The target is a YlxR domain-containing protein.

Target sequence: MRTCVGCRVRAADSELLRVVLVGGDVVPDPRRRMPGRGAWLHPDERCLAKAEKRRAFPRALRAGGAVGVDALRAVLAGGADTGGGIGAGSSRAVEGNRKQVDPS

Starting nanobody, numbered sequentially along the chain: EVQLVESGGGVVQPGRSLRLSCAASGFNSGRSTSHWVRQAPGKGLEWIGNIDQKGKTYYNPSLKSLVTISRDDSTNTLYLQMNSLRAEDTAIYYCAKIVIYRDSSGRRIFVIYWGKGTLVTVSS

Modelled complex:
């Protein structure tokens, strides 16, 4: 379980996007292996907006000042409302080669 | 089925340029953001940059002068152009796509797809 830095609601790890600071910018870390302190965010622009309003990212990521979020915002805005051919009902980190949307 | 396949890696001399490709299949055009990351031996993953649905690019500032991300929508292929390569650019280079959509309850969820990676070795 992790806490979304935007809405402050606890959620399963699979529901949250890990983000890290790279050169003053907040970027996604989808494999959870990028070095540095991470924060967790729902994949929703509303949670990004809440995190920005509260200046949560500098505190959570131990930044020395203001941070940029444009690369992260682009990720969150890039989703389509029509889920189309991406039929997965859950968030997954697909390790390495894919194919492994693991059914159960 | 969604697949990402990187290619174009190999051994190159310092100072040379190299273009990597990532062929994607099973995606609808314009539904995802595409990313390049790399992992040097003994190090964690390093974000290189991404390109959004409108074609705008975002880069790791430490690499911005060395790399260019582009895509060809007609062939569904993502590119990474790397210039003035140095030994520290030796790494496995991965492409990834992050897709955000709504589930049946209206929640936003994400799926992340990764390629197998392509090795670039910069060596004299």
């Amino acid at each position: 379980m992790r806490t979304c830095v935007g809405c402050r609601v606890r959620a399963a790890d699979s529901e949250l996007l890990r983000v890290v600071l790279v050169g003053g910018d907040v970027v996604p870390d989808p494999r959870r292996r990028m070095p540095g302190r991470g924060a967790w965010l729902h994949p929703d622009e509303r949670c990004l907006a809440k995190a920005e309003k509260r200046r949560a990212f500098p505190r959570a990521l131990r930044a020395g000042g203001a941070v940029g979020v444009d690369a992260l915002r682009a990720v969150l805005a890039g989703g389509a409302d029509t889920g189309g051919g991406i039929g997965a009902g859950s968030s997954r980190a697909v390790e390495g080669n894919r194919k492994q949307v693991d059914p159960s | 089925e969604v697949q990402l396949v990187e290619s174009g890696g190999g051994v190159v001399q310092p100072g040379r340029s190299l273009r990597l490709s990532c062929a994607a299949s099973g995606f609808n055009s314009g539904r995802s953001t595409s990313h390049w990351v790399r992992q040097a031996p003994g190090k964690g993953l390093e974000w290189i940059g991404n390109i959004d649905q409108k074609g705008k690019t975002y880069y790791n500032p430490s690499l911005k002068s060395l790399v260019t991300i582009s895509r060809d929508d007609s062939t569904n292929t993502l590119y990474l152009q790397m210039n003035s390569l140095r030994a520290e650019d030796t790494a496995i280079y991965y492409c990834a796509k992050i897709v955000i959509y709504r589930d049946s309850s209206g929640r936003r969820i994400f799926v992340i797809y990764w390629g197998k990676g392509t090795l670039v070795t910069v060596s004299s």

All structures and binding outcomes here are computed rather than measured.

The first step is Thr33→Val/Tyr101→Arg in the binder. Thr33 in CDR1 rests on target Val75, and Tyr101 in CDR3 grazes target Ala80. The pair is a large predicted loss for binding, so the start remains the running best. The variant cannot be placed reliably on the target, leaving no contacts to show whether the lost hydroxyl at 33 or the new charge at 101 matters.

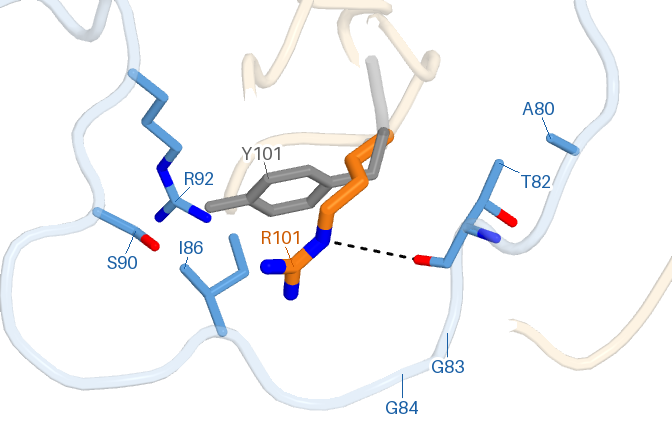
Tyr101→Arg, with the old side chain in gray, the new one in orange, and target residues including Ala80, Thr82 and Arg92 in blue. Only one of the repeated predictions is pictured each time, with dashes for its possible hydrogen bonds; the text counts only contacts that most of the models share.

Next is Asn28→Thr/Val111→Ser, in CDR1 and CDR3, where neither old residue keeps a steady hold on the target. Should the binder carry both, its predicted affinity will rise, and the pair joins the running best. The new residues make no lasting contact either, but the binder shifts: framework Val37, Tyr94 and Trp114 pick up target Met34, Arg31 and Val101, respectively. The benefit seems indirect and cannot be assigned to either mutation.

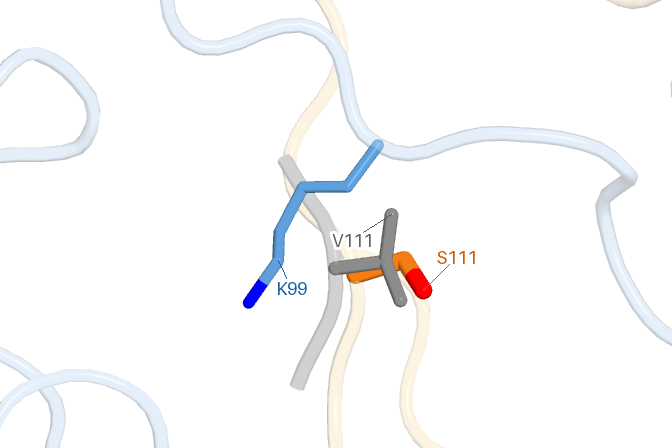
Val111→Ser with target Lys99, the old binder overlaid on the new pose.

Ile98→Leu/Arg108→Leu changes two CDR3 residues. Ile98 sits against target Pro28, Pro30 and Val75, while Arg108 lies along target Pro43 and Asp44 and hydrogen-bonds to the backbone of target Leu76. The pair is expected to weaken binding sharply and is dropped. No dependable pose emerges. Moving the branch point at 98 could spoil a close fit, and leucine at 108 lacks arginine's reach and polarity, but the effects cannot be separated.

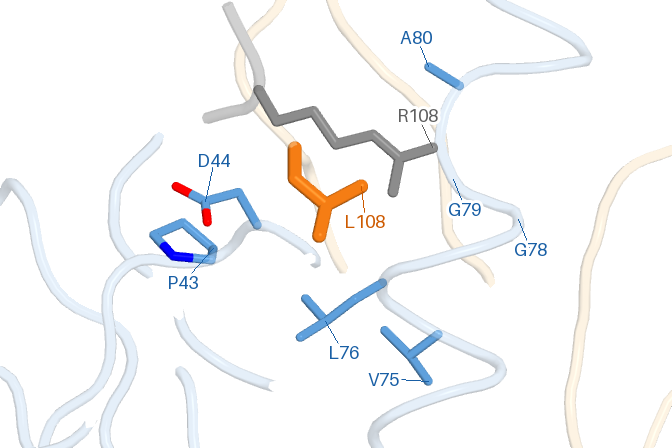
Arg108→Leu with target residues including Pro43, Asp44 and Leu76.

Ile109→Val trims a CDR3 residue that only brushes target Pro43. The mutation is predicted to be binding-neutral, and Ile109 stays. Valine makes the same glancing contact, so the extra carbon probably contributes little.

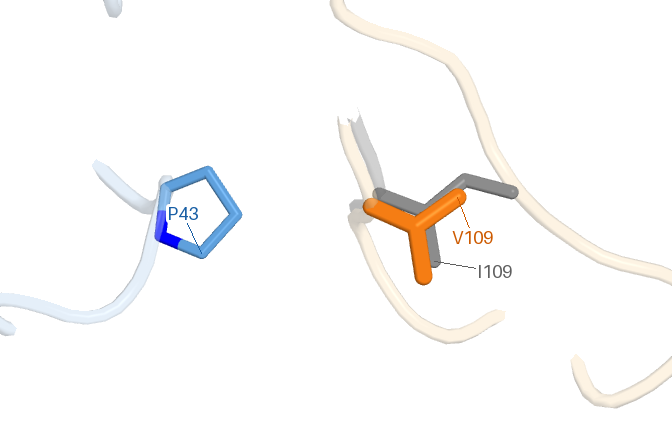
Ile109→Val beside target Pro43.

Arg108→Lys keeps the positive charge on the residue that meets target Pro43, Asp44 and the Leu76 backbone. Should the binder carry it, its computed affinity will hold about steady, so the running best keeps arginine. Lysine still lies against target Pro43 and Asp44 but loses the hydrogen bond, which suggests that bond is dispensable.

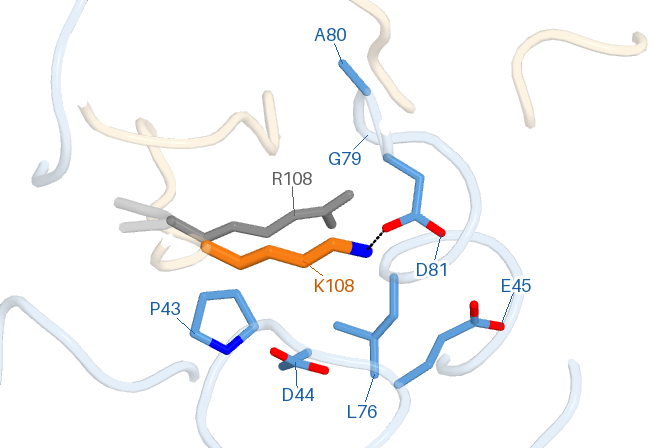
Arg108→Lys with target residues including Pro43, Asp44 and Leu76.

In Asn50→Asp/Phe110→Ile, CDR2's Asn50 lightly touches target Ala71 and Val75, while CDR3's Phe110 covers target Ser14 through Leu17 and Pro43. The pair is expected to weaken binding greatly and is set aside. Without a trustworthy pose, the cause is uncertain. A charge beside nonpolar residues could be costly, as could losing a broad aromatic ring.

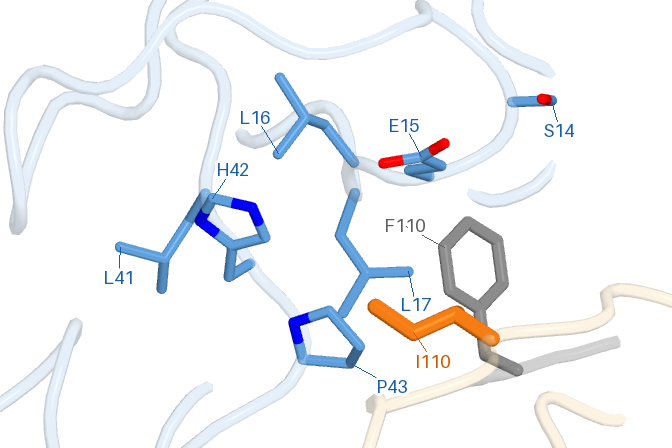
Phe110→Ile, overlaid on the earlier design's pose, with target residues including Leu16, Leu17 and Pro43.

Asn50→Leu changes only the asparagine that skims target Ala71 and Val75. It is a predicted gain for binding and enters the running best. Leucine settles against target Pro28 and Ala71, although binder Trp47 lets go of target Ala71 and binder Trp114 of target Val101. A nonpolar side chain of similar size probably suits this hydrophobic patch better than an amide, which gives up favorable contact with water when buried.

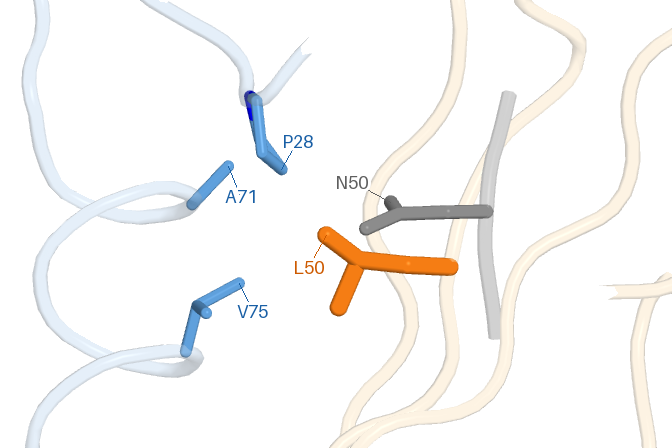
Asn50→Leu with target Pro28, Ala71 and Val75.

Tyr101→Leu replaces a CDR3 ring that now leans on target Gly87 and Ala88. With this mutation, modelled affinity holds about steady, and Tyr101 stays. Leucine finds no consistent partner. As the pose shifts, binder Arg31 gains target Gly78 and binder Ile100 loses target Val75 and Leu76. The ring's contacts appear to be optional.

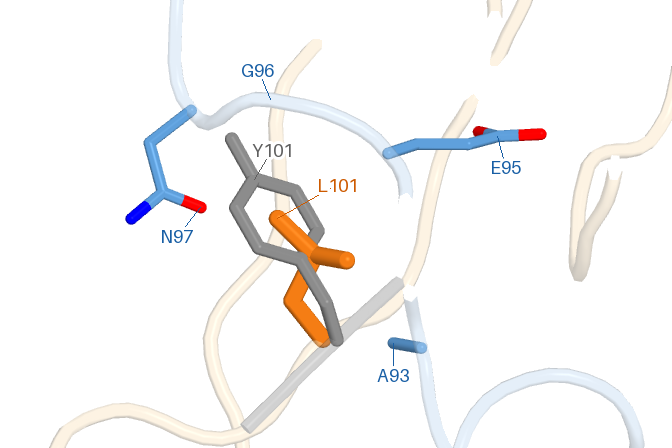
Tyr101→Leu with target Ala93, Glu95, Gly96 and Asn97, the old binder overlaid on the new pose.

The next step is Gln53→Leu/Arg102→His. Gln53 in CDR2 touches target Gly78, and Arg102 in CDR3 just reaches target Asp81. The pair is expected to leave binding much as it is and is not kept. Leu53 still meets target Gly78, His102 grazes target Gly79, and binder Tyr113 gains target Val94. Neither original side chain looks essential.

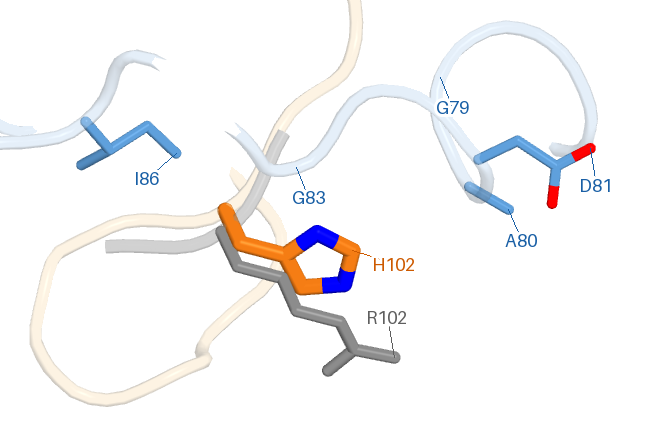
Arg102→His with target residues including Gly79, Ala80 and Asp81.

Ile100→Gln/Arg108→Asn puts two amides into CDR3. Ile100 contacts target Pro43, Val75, Leu76 and Gly79, and Arg108 contacts target Pro43 and Asp44. The pair is a predicted loss for binding, so the running best stands. In a shifted pose, Gln100 hydrogen-bonds to the backbone of target Val75 and Gly79, but Asn108 only skims Gly79. Binder Phe110 also trades target Glu15 and Leu16 for Val75 and Leu76. The new hydrogen bonds may not repay the loss of a hydrophobic side chain at 100, a long one at 108, or both.

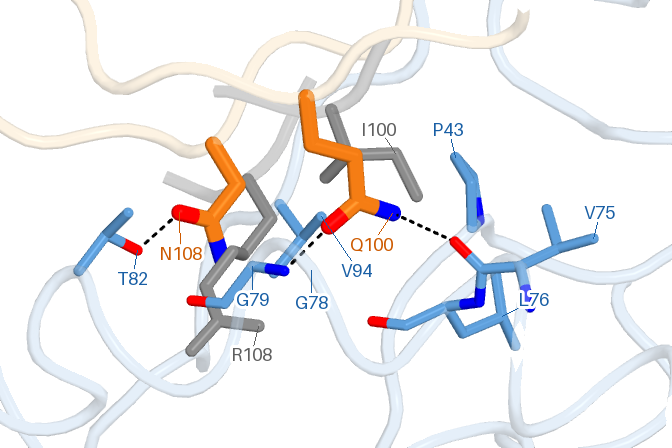
Ile100→Gln/Arg108→Asn with target residues including Pro43, Val75, Leu76 and Gly79, the old binder overlaid on the new pose.

Arg31→Lys/Tyr58→Phe alters CDR1 and CDR2. Binder Arg31 hydrogen-bonds to target Thr82, and Tyr58 lies on the target helix at Asp70, Ala71 and Ala74. Should the binder carry both, its predicted affinity will stay about level, and neither is adopted. The pose shifts and Lys31 merely brushes target Gly78, yet Phe58 keeps the helix contacts. The ring at 58 probably matters more than its hydroxyl.

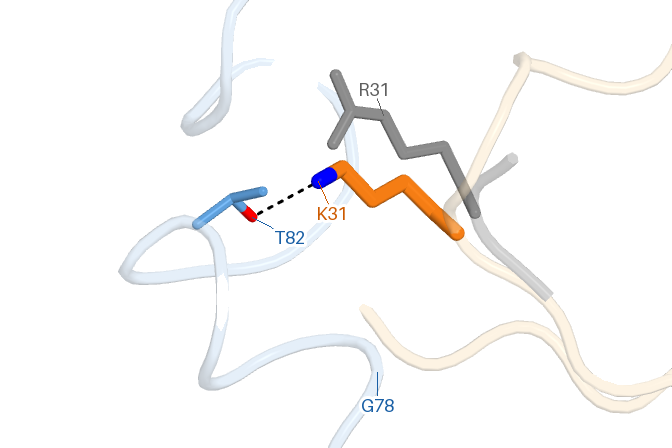
Binder Arg31→Lys with target Gly78 and Thr82, the old binder overlaid on the new pose.

Arg108→Tyr/Ile109→His changes neighbors in CDR3, the first touching target Pro43 and Asp44 and the second now touching target Gly89. The pair is expected to leave binding roughly unchanged and is not carried forward. Although the binder shifts, Tyr108 retains arginine's partners, while His109 grazes target Pro43. Together with the lysine result, this suggests that reach matters more than charge at 108.

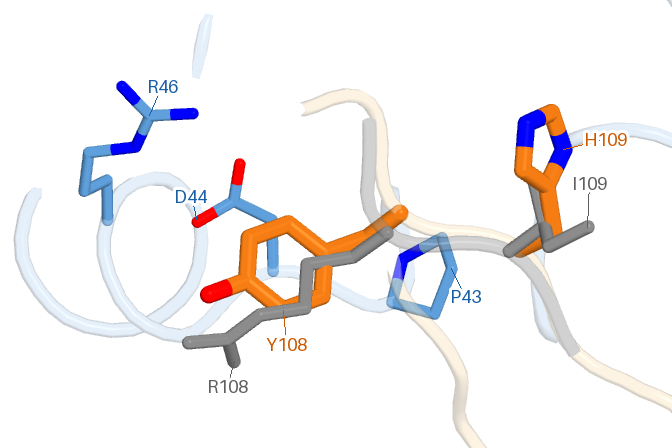
Arg108→Tyr/Ile109→His with target Pro43, Asp44 and Arg46, the old binder overlaid on the new pose.

Ala96→His/Phe110→Arg also falls within CDR3. Ala96 sits against target Pro30, and Phe110 spans target Ser14 through Leu17 and Pro43. The pair is a large computed loss for binding and is dropped. No convincing pose is available to explain it. Histidine may crowd the proline, or arginine may suit the ring's largely nonpolar site poorly. Both variants lacking Phe110 fare badly, though each carries a second mutation.

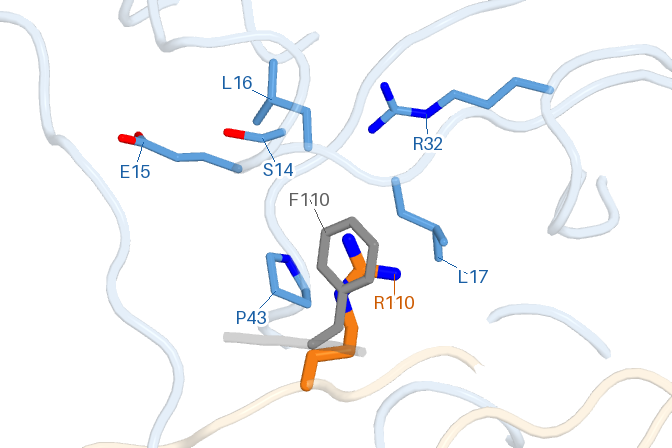
Phe110→Arg, overlaid on the earlier design's pose, with target residues including Leu16, Leu17, Arg32 and Pro43.

In Leu50→Phe/Tyr113→Met, Leu50 starts against target Pro28 and Ala71, while Tyr113 in CDR3 has no regular partner. Should the binder carry this pair, its modelled affinity will fall, so both old residues stay. Phe50 leaves target Pro28 and lies on Ala71, Ala74 and Val75. The binder moves, and its Gln53, Tyr58 and Ile100 lose target Gly78, Asp70 and Gly79, respectively. The ring may be too bulky here, although Met113 could also contribute.

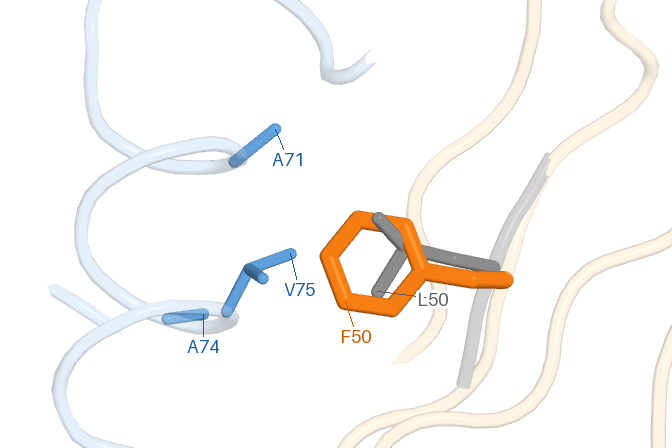
Leu50→Phe with target Ala71, Ala74 and Val75, the old binder overlaid on the new pose.

Gln53→Ser shortens the CDR2 residue resting on target Gly78. It is expected to leave binding about as it is, and Gln53 remains. Serine only just reaches that glycine. Since leucine is also tolerated, this contact probably adds little.

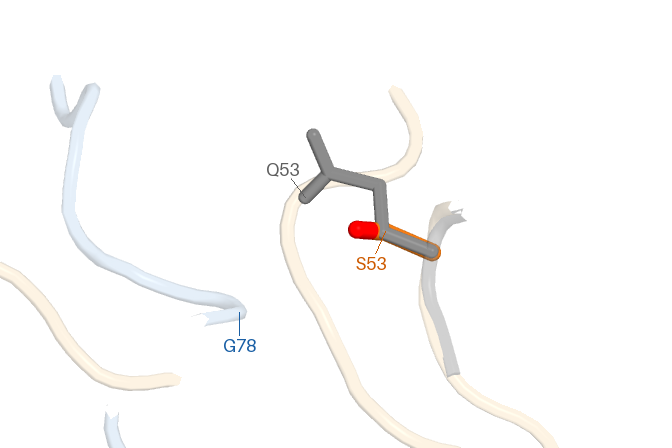
Gln53→Ser with target Gly78, the old binder overlaid on the new pose.

Ile112→Asp puts a negative charge where CDR3 meets target Pro30. The mutation is a predicted gain for binding and joins the running best. Asp112 keeps the proline contact and forms a salt bridge with target Arg31. In the shifted pose, binder Leu45 gains a backbone hydrogen bond with target Arg33, binder Phe110 trades target Glu15 for Pro30, and binder Ile100 loses target Pro43 and Val75. Pairing with the arginine, which isoleucine cannot do, is the likely benefit.

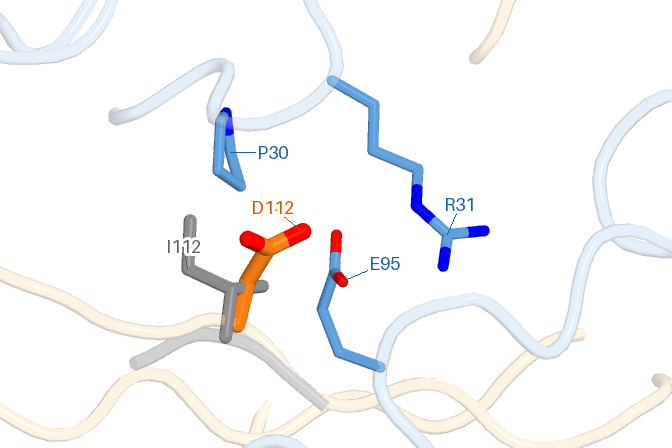
Ile112→Asp with target Pro30, Arg31 and Glu95, the old binder overlaid on the new pose.

The best design overall carries Asn28→Thr/Asn50→Leu/Val111→Ser/Ile112→Asp. It has a confidently modelled interface and is predicted to bind far better than the start.

Its sequence: EVQLVESGGGVVQPGRSLRLSCAASGFTSGRSTSHWVRQAPGKGLEWIGLIDQKGKTYYNPSLKSLVTISRDDSTNTLYLQMNSLRAEDTAIYYCAKIVIYRDSSGRRIFSDYWGKGTLVTVSS

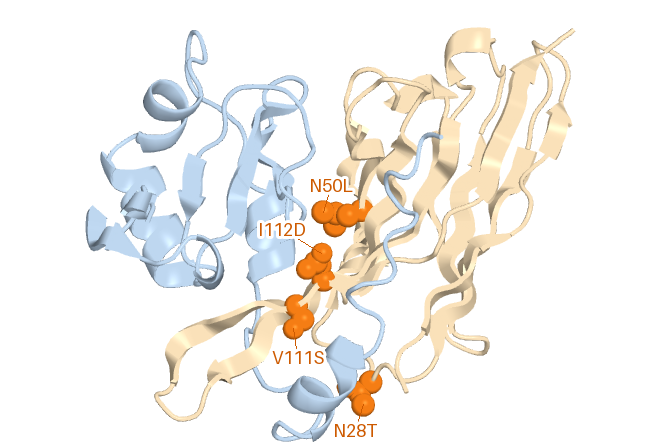
The whole final complex, with the target in pale blue, the binder in pale orange and side chains that differ from the start as orange spheres.

For this target, the predictions favor a mostly hydrophobic binding face with a well-placed charge. The clearest evidence, from single mutations, supports leucine at binder position 50, facing target Ala71, and aspartate at 112, paired with target Arg31. Binder Thr28 and Ser111 are favored as a pair, apparently indirectly.

The modelled interface also rests on binder Ile98 against target Pro28, Pro30 and Val75, binder Ile100 against target Leu76, and binder Phe110 against target Leu16, Leu17 and Pro43. Either tyrosine or phenylalanine serves at binder position 58, while 108 appears to need a side chain long enough to reach target Pro43 and Asp44. Framework Val37, Leu45, Trp47 and Trp114 add contacts, though no step tests them. Binder positions 31, 53, 101, 102 and 109 each tolerate at least one substitution.

The predictions disfavor variants that replace binder Ile98, Ile100 or Phe110, shorten 108 to leucine or asparagine, put aspartate or phenylalanine at 50, or combine Val33 with Arg101. Each of these warnings comes from paired mutations, so it applies most firmly to the combination tried.